Biochemist: What surface does this 77-residue minibinder cover? Its target is a putative bacterial histidine kinase protein, possibly just one domain of it.

The target sequence is: MTLILLVEDNDMNRDMLSRRLQRRQYRVTTANNGAIAVEKATLEKPDLILMDMELPIKDGWTASREIKATLDTPIIALTAHALSGDRDKALAAGCDDYTTKPINFDHLVAMIEQYLGKKNN

The starting binder is: SEEEEKFIKFMAKKFYKKFKKQLKERGLPPVSKKEFKKLLRKFLKFFHQNMGEPEPDPEEFYEDFFFTIELIMKKLQ

This is the structural model for those sequences.
Amino acid sequence: MTLILLVEDNDMNRDMLSRRLQRRQYRVTTANNGAIAVEKATLEKPDLILMDMELPIKDGWTASREIKATLDTPIIALTAHALSGDRDKALAAGCDDYTTKPINFDHLVAMIEQYLGKKNN
Amino acid sequence: SEEEEKFIKFMAKKFYKKFKKQLKERGLPPVSKKEFKKLLRKFLKFFHQNMGEPEPDPEEFYEDFFFTIELIMKKLQ
């Protein structure tokens, strides 16, 4: 069964997005900062990580680099900035892809399934 | 907007009785229909800021709305 780690600081966003993922038959574990994200990635070994890049304590760029130092887990970056090289920053941090807010949920699910297919191969 | 108010009226007509019942079942304070519509308007703004989808499915939207309200009410304890 697919386990997704959702990393999101905002309680309302985290709850809503987690619930929507669960309706699509994913299991969801959550983190509200980058330090917890690194810890849970290591301990719970999720199949994919959705990483908000603007997080307190440890930002998503830093957390993504730390996770990728030891794990091959796919990371999809969630960013508020469609412009300005956030794509390049996400890729430099080791993220496998990125998408912008507001989130197109059908597109997000398609991305998730793409990277879950790669993991199985 | 006019489309948003039509949606709010539709949601209030369809779901207010269910909302009152769910609040009672969860031990949460009752909310008038006027306040229910006000909460729906606030949640619709939040939804559009975070989800880029056009029109939400009414049942899915109501579920997200209700549990968001429950989350807020529990945090105010």

Structural biologist: It covers a helical face and nearby loops. The target offers nonpolar Met12 and Met16, acidic Asp11 and Asp15, a basic cluster of Arg19, Arg20 and Arg23, and accessible backbone at Ile103. The binder meets this surface with its second and third helices and the loop between them. All structures and binding changes here come from computation, with nothing measured.

Biochemist: What does Asp64→Gln do in the binder's third helix?

Structural biologist: Computed binding goes down sharply. Asp64 lies against target Met16 and forms salt bridges with target Arg20 and Arg23. Glutamine is longer and neutral, so lost charge pairing is a plausible cause, though the variant cannot be placed reliably enough to read its contacts. The starting design remains our baseline, the best so far.

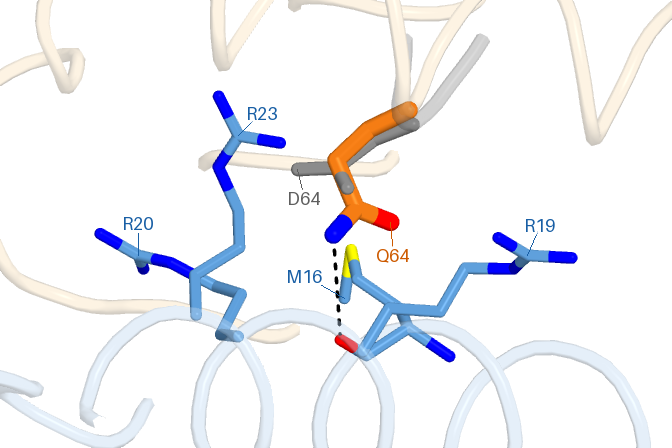
Asp64→Gln near target Met16, Arg19, Arg20 and Arg23, with the old side chain gray, the new one orange and target residues blue. These views use one predicted model apiece and draw its polar contacts as dashes; the text goes by what most predictions agree on, which may be fewer bonds.

Biochemist: And Leu71→Ala, farther along that helix?

Structural biologist: It is predicted to bind worse. Leucine rests against target Asp11 and Met12, whereas alanine makes no lasting contact. A lone methyl group is probably too short to cover that patch.

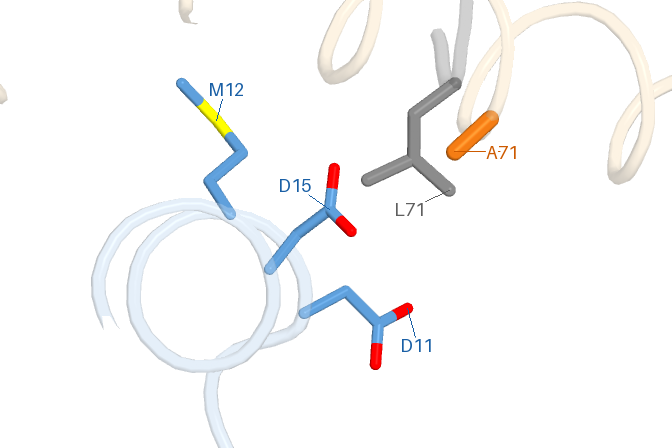
Leu71→Ala beside target Asp11, Met12 and Asp15.

Biochemist: What about Gln22→Glu/Ile69→Val, in the first and third helices?

Structural biologist: The pair is expected to help, and becomes the baseline. Neither position touches the target steadily before or after, so contacts don't explain the gain, and neither mutation can take the credit alone.

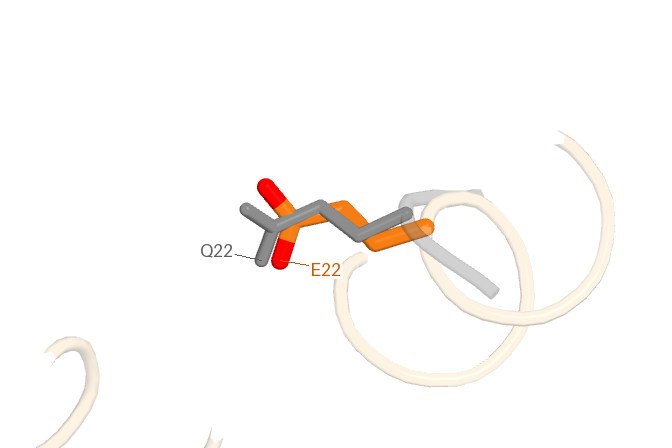
Gln22→Glu, with no target residue near enough to draw.

Biochemist: How does Phe36→Met fare in the second helix?

Structural biologist: The predicted effect is negative. Neither side chain has a steady target contact, and binder Asp64 even gains a salt bridge to target Arg19. The ring might support the binder's own fold, but that is conjecture.

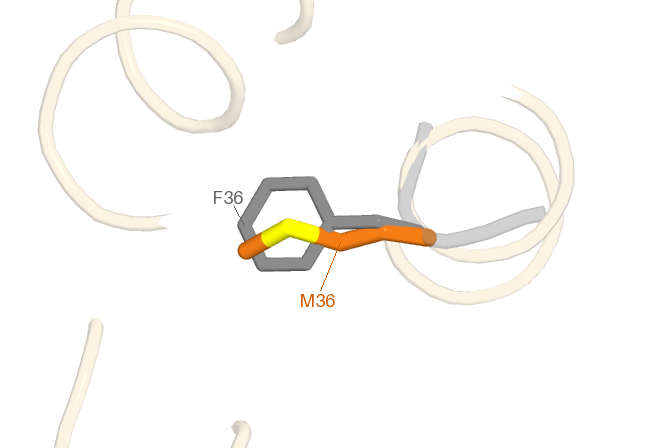
Phe36→Met, with no target residue close enough to show.

Biochemist: And Glu55→His, in the loop?

Structural biologist: That is expected to hurt. In the current baseline, Glu55 forms salt bridges with target Arg20 and Arg23, while histidine keeps no regular contact. Being mostly neutral, it presumably has less attraction to those arginines.

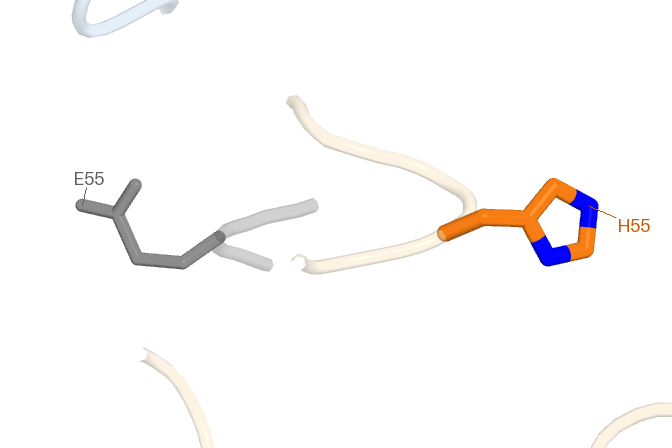
Glu55→His, with the old binder overlaid on the new pose and no target residue near enough to draw.

Biochemist: What happens with Phe43→Ile/Leu71→Met?

Structural biologist: This variant is predicted to bind far worse. In the second helix, isoleucine loses the contact Phe43 has with target Met16. Met71 still touches target Asp11 and Met12 and adds Asp15. Elsewhere, binder Phe47 loses target Arg20, and binder Asn50 loses its hydrogen bond to target Asn13. The second helix may sit less snugly, but I can't separate the two mutations.

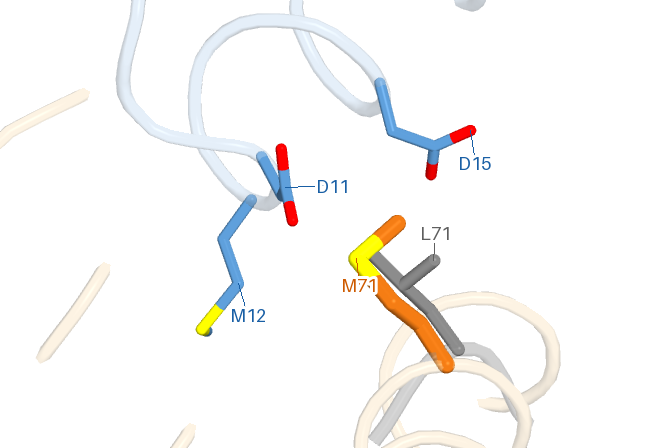
Leu71→Met alongside target Asp11, Met12 and Asp15.

Biochemist: How about Phe67→Trp/Leu71→Val, both in the third helix?

Structural biologist: Computed binding drops steeply. In the baseline, Phe67 lies against target Arg19, and Leu71 against target Asp11 and Met12. A larger ring and a shorter, branched neighbor could spoil that fit, but there is no dependable model of this complex to show it.

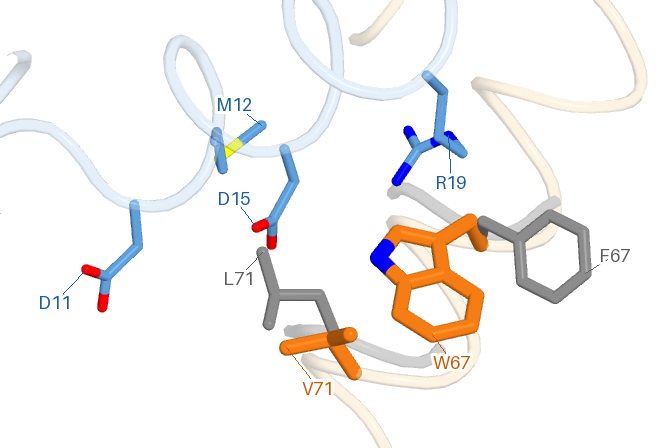
Phe67→Trp/Leu71→Val with target Asp11, Met12, Asp15 and Arg19.

Biochemist: And Met51→Gly/Lys75→Arg, in the loop and third helix?

Structural biologist: Together they are predicted to be very harmful. Baseline Met51 nestles against target Asn13, Met16 and Leu17, and its backbone hydrogen-bonds to target Arg20. Lys75 pairs with target Asp11. Glycine removes a nonpolar side chain and arginine reshapes a charged one. Either could matter, and the variant's placement is too uncertain to tell.

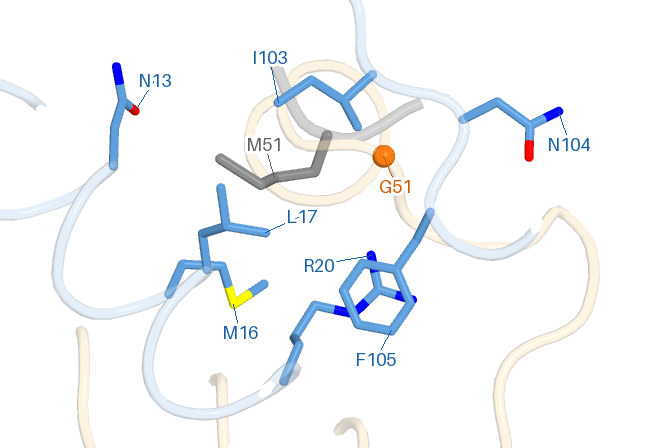
Met51→Gly among target residues including Asn13, Met16, Leu17 and Arg20.

Biochemist: What does Leu71→Lys give?

Structural biologist: Computed binding goes down. Lysine trades leucine's contacts with target Asp11 and Met12 for a salt bridge to target Asp15. Some contacts appear elsewhere, but binder Phe43 and Asp64 both lose target Met16. Together with the alanine result, this suggests that nonpolar bulk suits position 71 better than an extra charge pair.

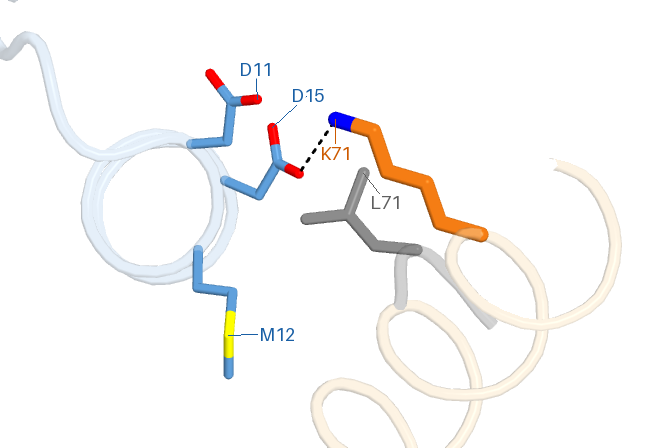
Leu71→Lys near target Asp11, Met12 and Asp15.

Biochemist: What about Met51→Ile/Phe67→Gly?

Structural biologist: Computed binding is about unchanged, so the baseline stays. Ile51 touches target Met16 and Arg20, giving up Asn13, Leu17 and the backbone hydrogen bond. Gly67 only grazes target Asp15 and Arg19, while binder Glu60 gains a salt bridge to target Arg20. Both mutations could be harmless, or their effects could cancel.

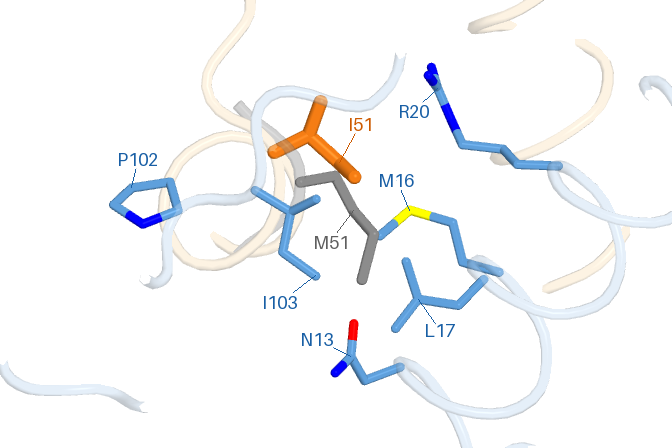
Met51→Ile with target residues including Asn13, Met16, Leu17 and Arg20.

Biochemist: And Met51→Ile alone?

Structural biologist: It is predicted to bind better, and is carried forward. Isoleucine again settles against target Met16 and Arg20. Binder Glu60 gains packing and a salt bridge with that arginine, and binder Lys75 now leans on target Asp11. The less flexible, branched side chain may seat the loop better. This also implies that Phe67→Gly cancels the benefit in the paired variant.

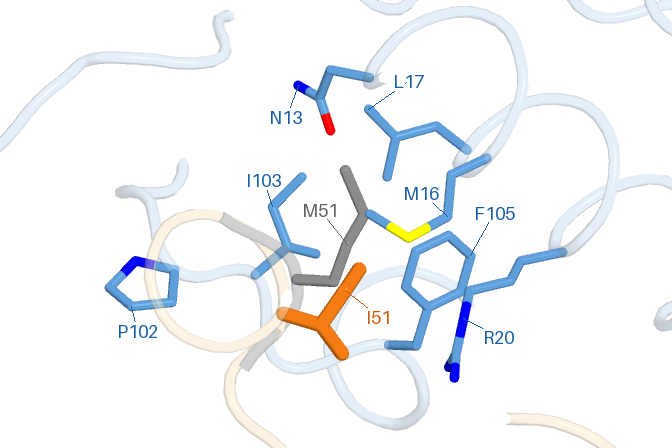
Met51→Ile amid target residues including Met16, Arg20, Ile103 and Phe105.

Biochemist: On that baseline, what does Phe67→Glu do?

Structural biologist: The predicted effect is strongly negative. Glutamate keeps the contact with target Arg19 and adds a salt bridge to it, so the contacts alone don't explain the loss. Perhaps a broad ring covers arginine better, while a carboxylate pays heavily for shedding water.

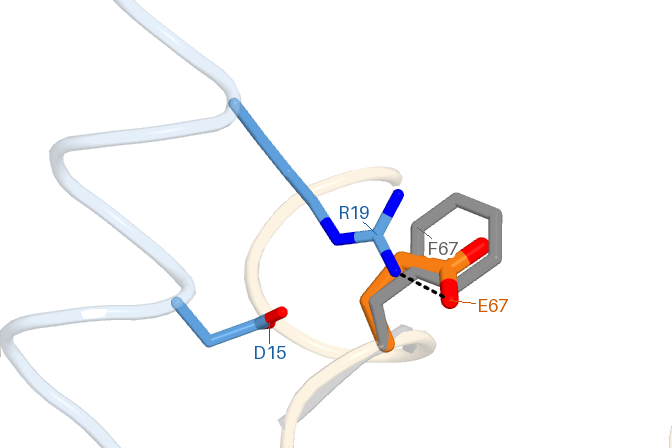
Phe67→Glu beside target Asp15 and Arg19.

Biochemist: And Glu60→Thr, earlier in the third helix?

Structural biologist: It is expected to hurt a great deal. Glu60 forms salt bridges with target Arg20 and Arg23, whereas short, neutral threonine merely touches Arg23. Farther off, binder Phe46 loses target Met16, and binder Asn50 loses hydrogen bonds to target Asn13 and Ile103. Glutamate's reach and charge seem to help position the wider interface.

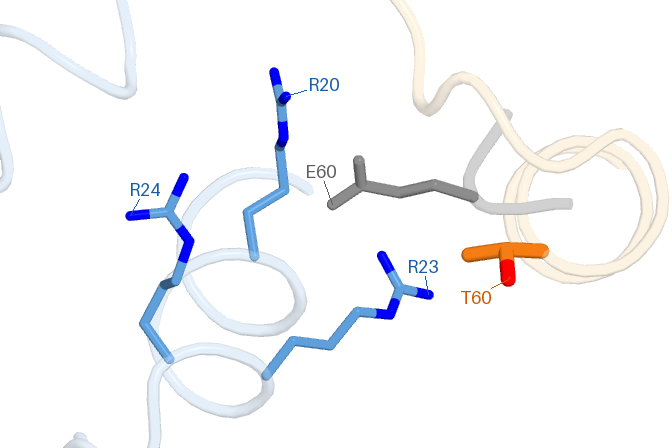
Glu60→Thr facing target Arg20, Arg23 and Arg24.

Biochemist: How does Phe47→Tyr/Phe67→Leu fare?

Structural biologist: Computed binding falls a long way. Tyr47, in the second helix, keeps phenylalanine's contacts with target Met16 and Arg20 and adds a hydrogen bond to the latter. Leu67 still touches target Arg19, though binder Ile51 loses target Arg20. These modest shifts don't account for so large a drop or single out either mutation.

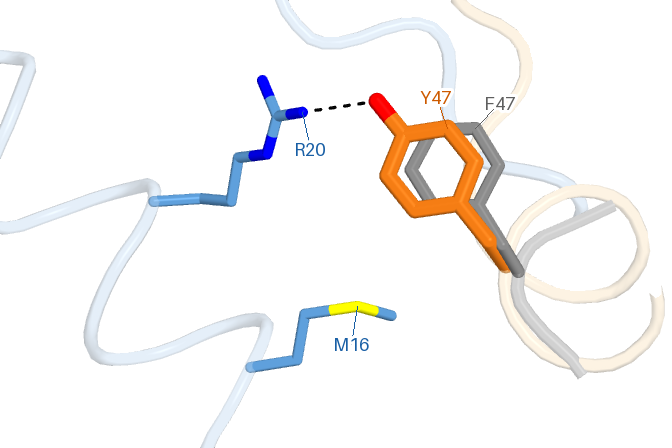
Phe47→Tyr next to target Met16 and Arg20.

Biochemist: What about Ile51→Leu/Phe67→Asp?

Structural biologist: That variant is predicted to bind much worse. Leu51 keeps target Met16 and Arg20 and adds Ile103, and Asp67 forms salt bridges with target Arg19 and Arg23. However, binder Phe47, Glu60 and Leu71 lose packing against target Arg20, Arg23 and Asp11, respectively. The result echoes glutamate at position 67, although Leu51 may share the blame.

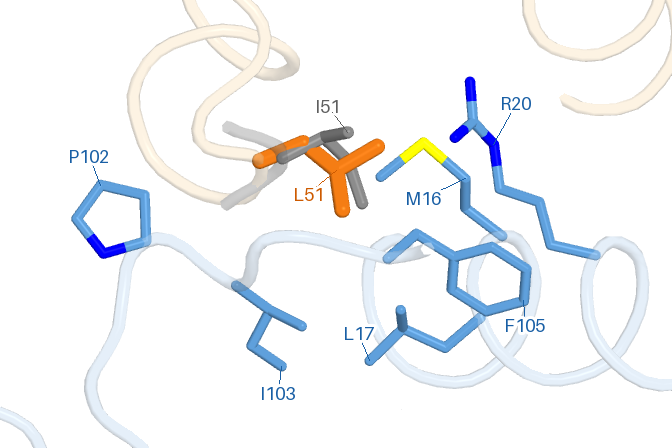
Ile51→Leu near target residues including Met16, Arg20 and Ile103.

Biochemist: And Gly52→Ser, in the loop?

Structural biologist: Computed binding goes up, making this the new baseline. Serine preserves glycine's backbone-to-backbone hydrogen bond with target Ile103 and adds a contact with target Pro102, although binder Ile51 loses target Arg20. The small side chain probably fills spare room beside the proline without disrupting the backbone pairing.

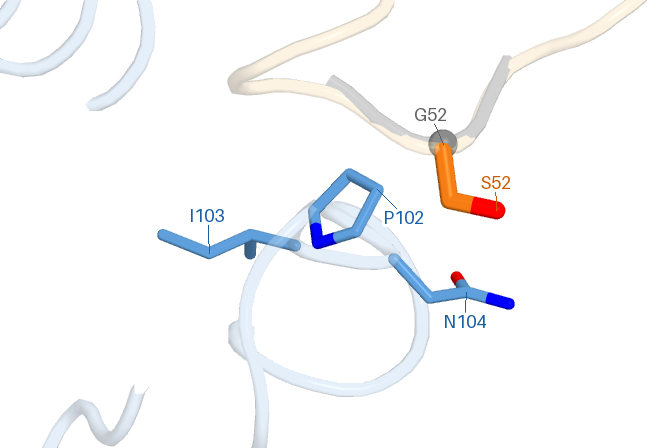
Gly52→Ser alongside target Pro102, Ile103 and Asn104.

Biochemist: What does Phe67→Gly do by itself here?

Structural biologist: It is predicted to be harmful. With the ring gone from target Arg19, glycine only brushes that residue and target Asp15. Binder Ile51 regains target Arg20 and binder Leu71 reaches target Asp15, but apparently these don't replace the aromatic surface.

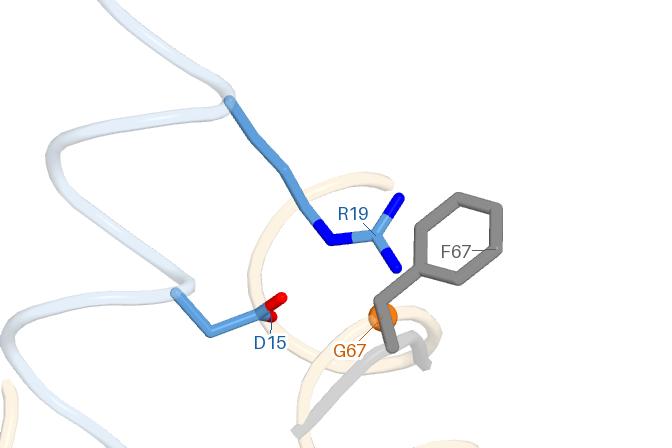
Phe67→Gly opposite target Asp15 and Arg19.

Biochemist: How about Phe36→Met/Ile51→Met?

Structural biologist: The combination is expected to hurt. Position 36 still has no steady target contact. Met51 keeps target Met16 and adds Arg20 and Phe105, and binder Ser52 gains hydrogen bonds to the backbone of target Ile103 and Asn104. Those gains don't explain the decline, but it agrees with the earlier single mutations, where methionine is the poorer choice at each position.

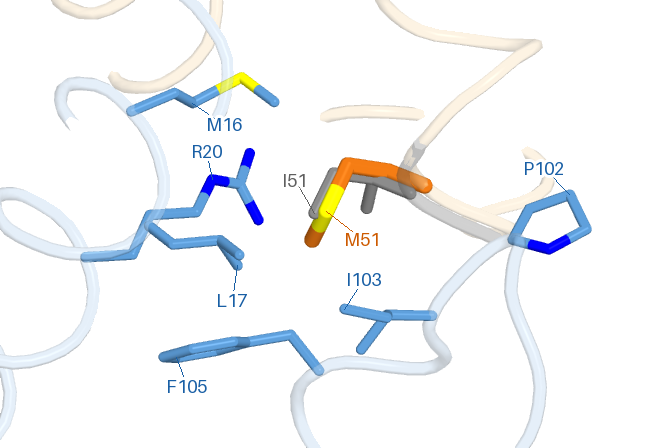
Ile51→Met with target residues including Met16, Arg20 and Phe105.

Biochemist: And Asn50→His/Phe67→Arg?

Structural biologist: The predicted effect is negative. His50, at the end of the second helix, retains asparagine's hydrogen bonds to target Asn13 and Ile103. Arg67 pairs with target Asp15 but brings positive charge close to target Arg19, and binder Leu71 loses target Asp11 and Met12. Repulsion and lost packing are plausible causes, though histidine could contribute too.

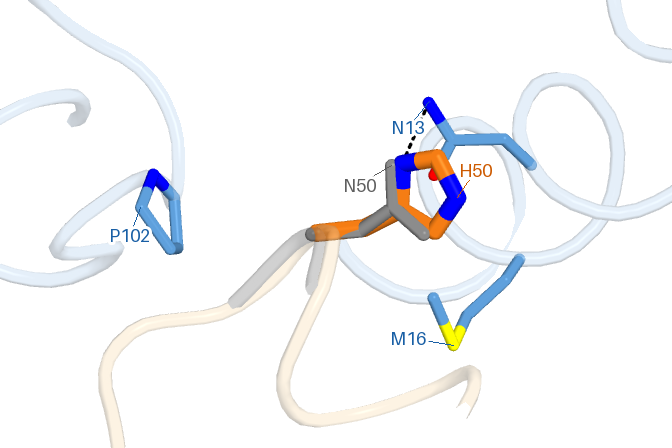
Asn50→His beside target Asn13, Met16 and Pro102.

Biochemist: Which design comes out best overall?

Structural biologist: The one carrying Gln22→Glu/Met51→Ile/Gly52→Ser/Ile69→Val. It is predicted to bind far better than the start, with a confidently modelled interface.

Its sequence is: SEEEEKFIKFMAKKFYKKFKKELKERGLPPVSKKEFKKLLRKFLKFFHQNISEPEPDPEEFYEDFFFTVELIMKKLQ

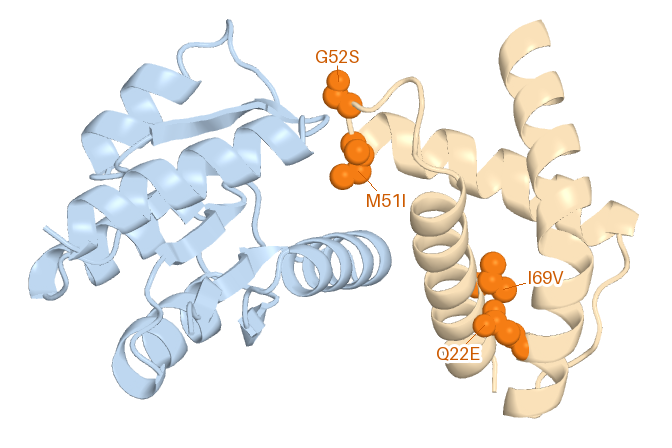
The whole final complex, with the target pale blue, the binder pale orange and side chains that differ from the start as orange spheres.

Biochemist: So what does this target want from a binder?

Structural biologist: The predictions favor nonpolar cover over the target's two methionines, bordered by matching charges. Binder Phe43, Phe46, Phe47 and Ile51 cover target Met16, while binder Phe46, Thr68, Leu71 and Ile72 surround target Met12. Acidic side chains at binder positions 60 and 64 engage target Arg20 and Arg23, supported by binder Glu53 and Glu63, and binder Lys75 pairs with target Asp11. Binder Asn50 and Ser52 hold the backbone of target Ile103. Several of these roles rest on modelled contacts alone.

Single mutations favor branched isoleucine at binder position 51, small serine at 52, phenylalanine at 67 against target Arg19, and leucine at 71. The predictions argue against neutralizing positions 55, 60 or 64, trimming or charging 67 or 71, and swapping Phe36 for methionine, even though it lies off the interface. They also caution against trading good nonpolar packing for a new salt bridge, which lowers computed binding at both 67 and 71.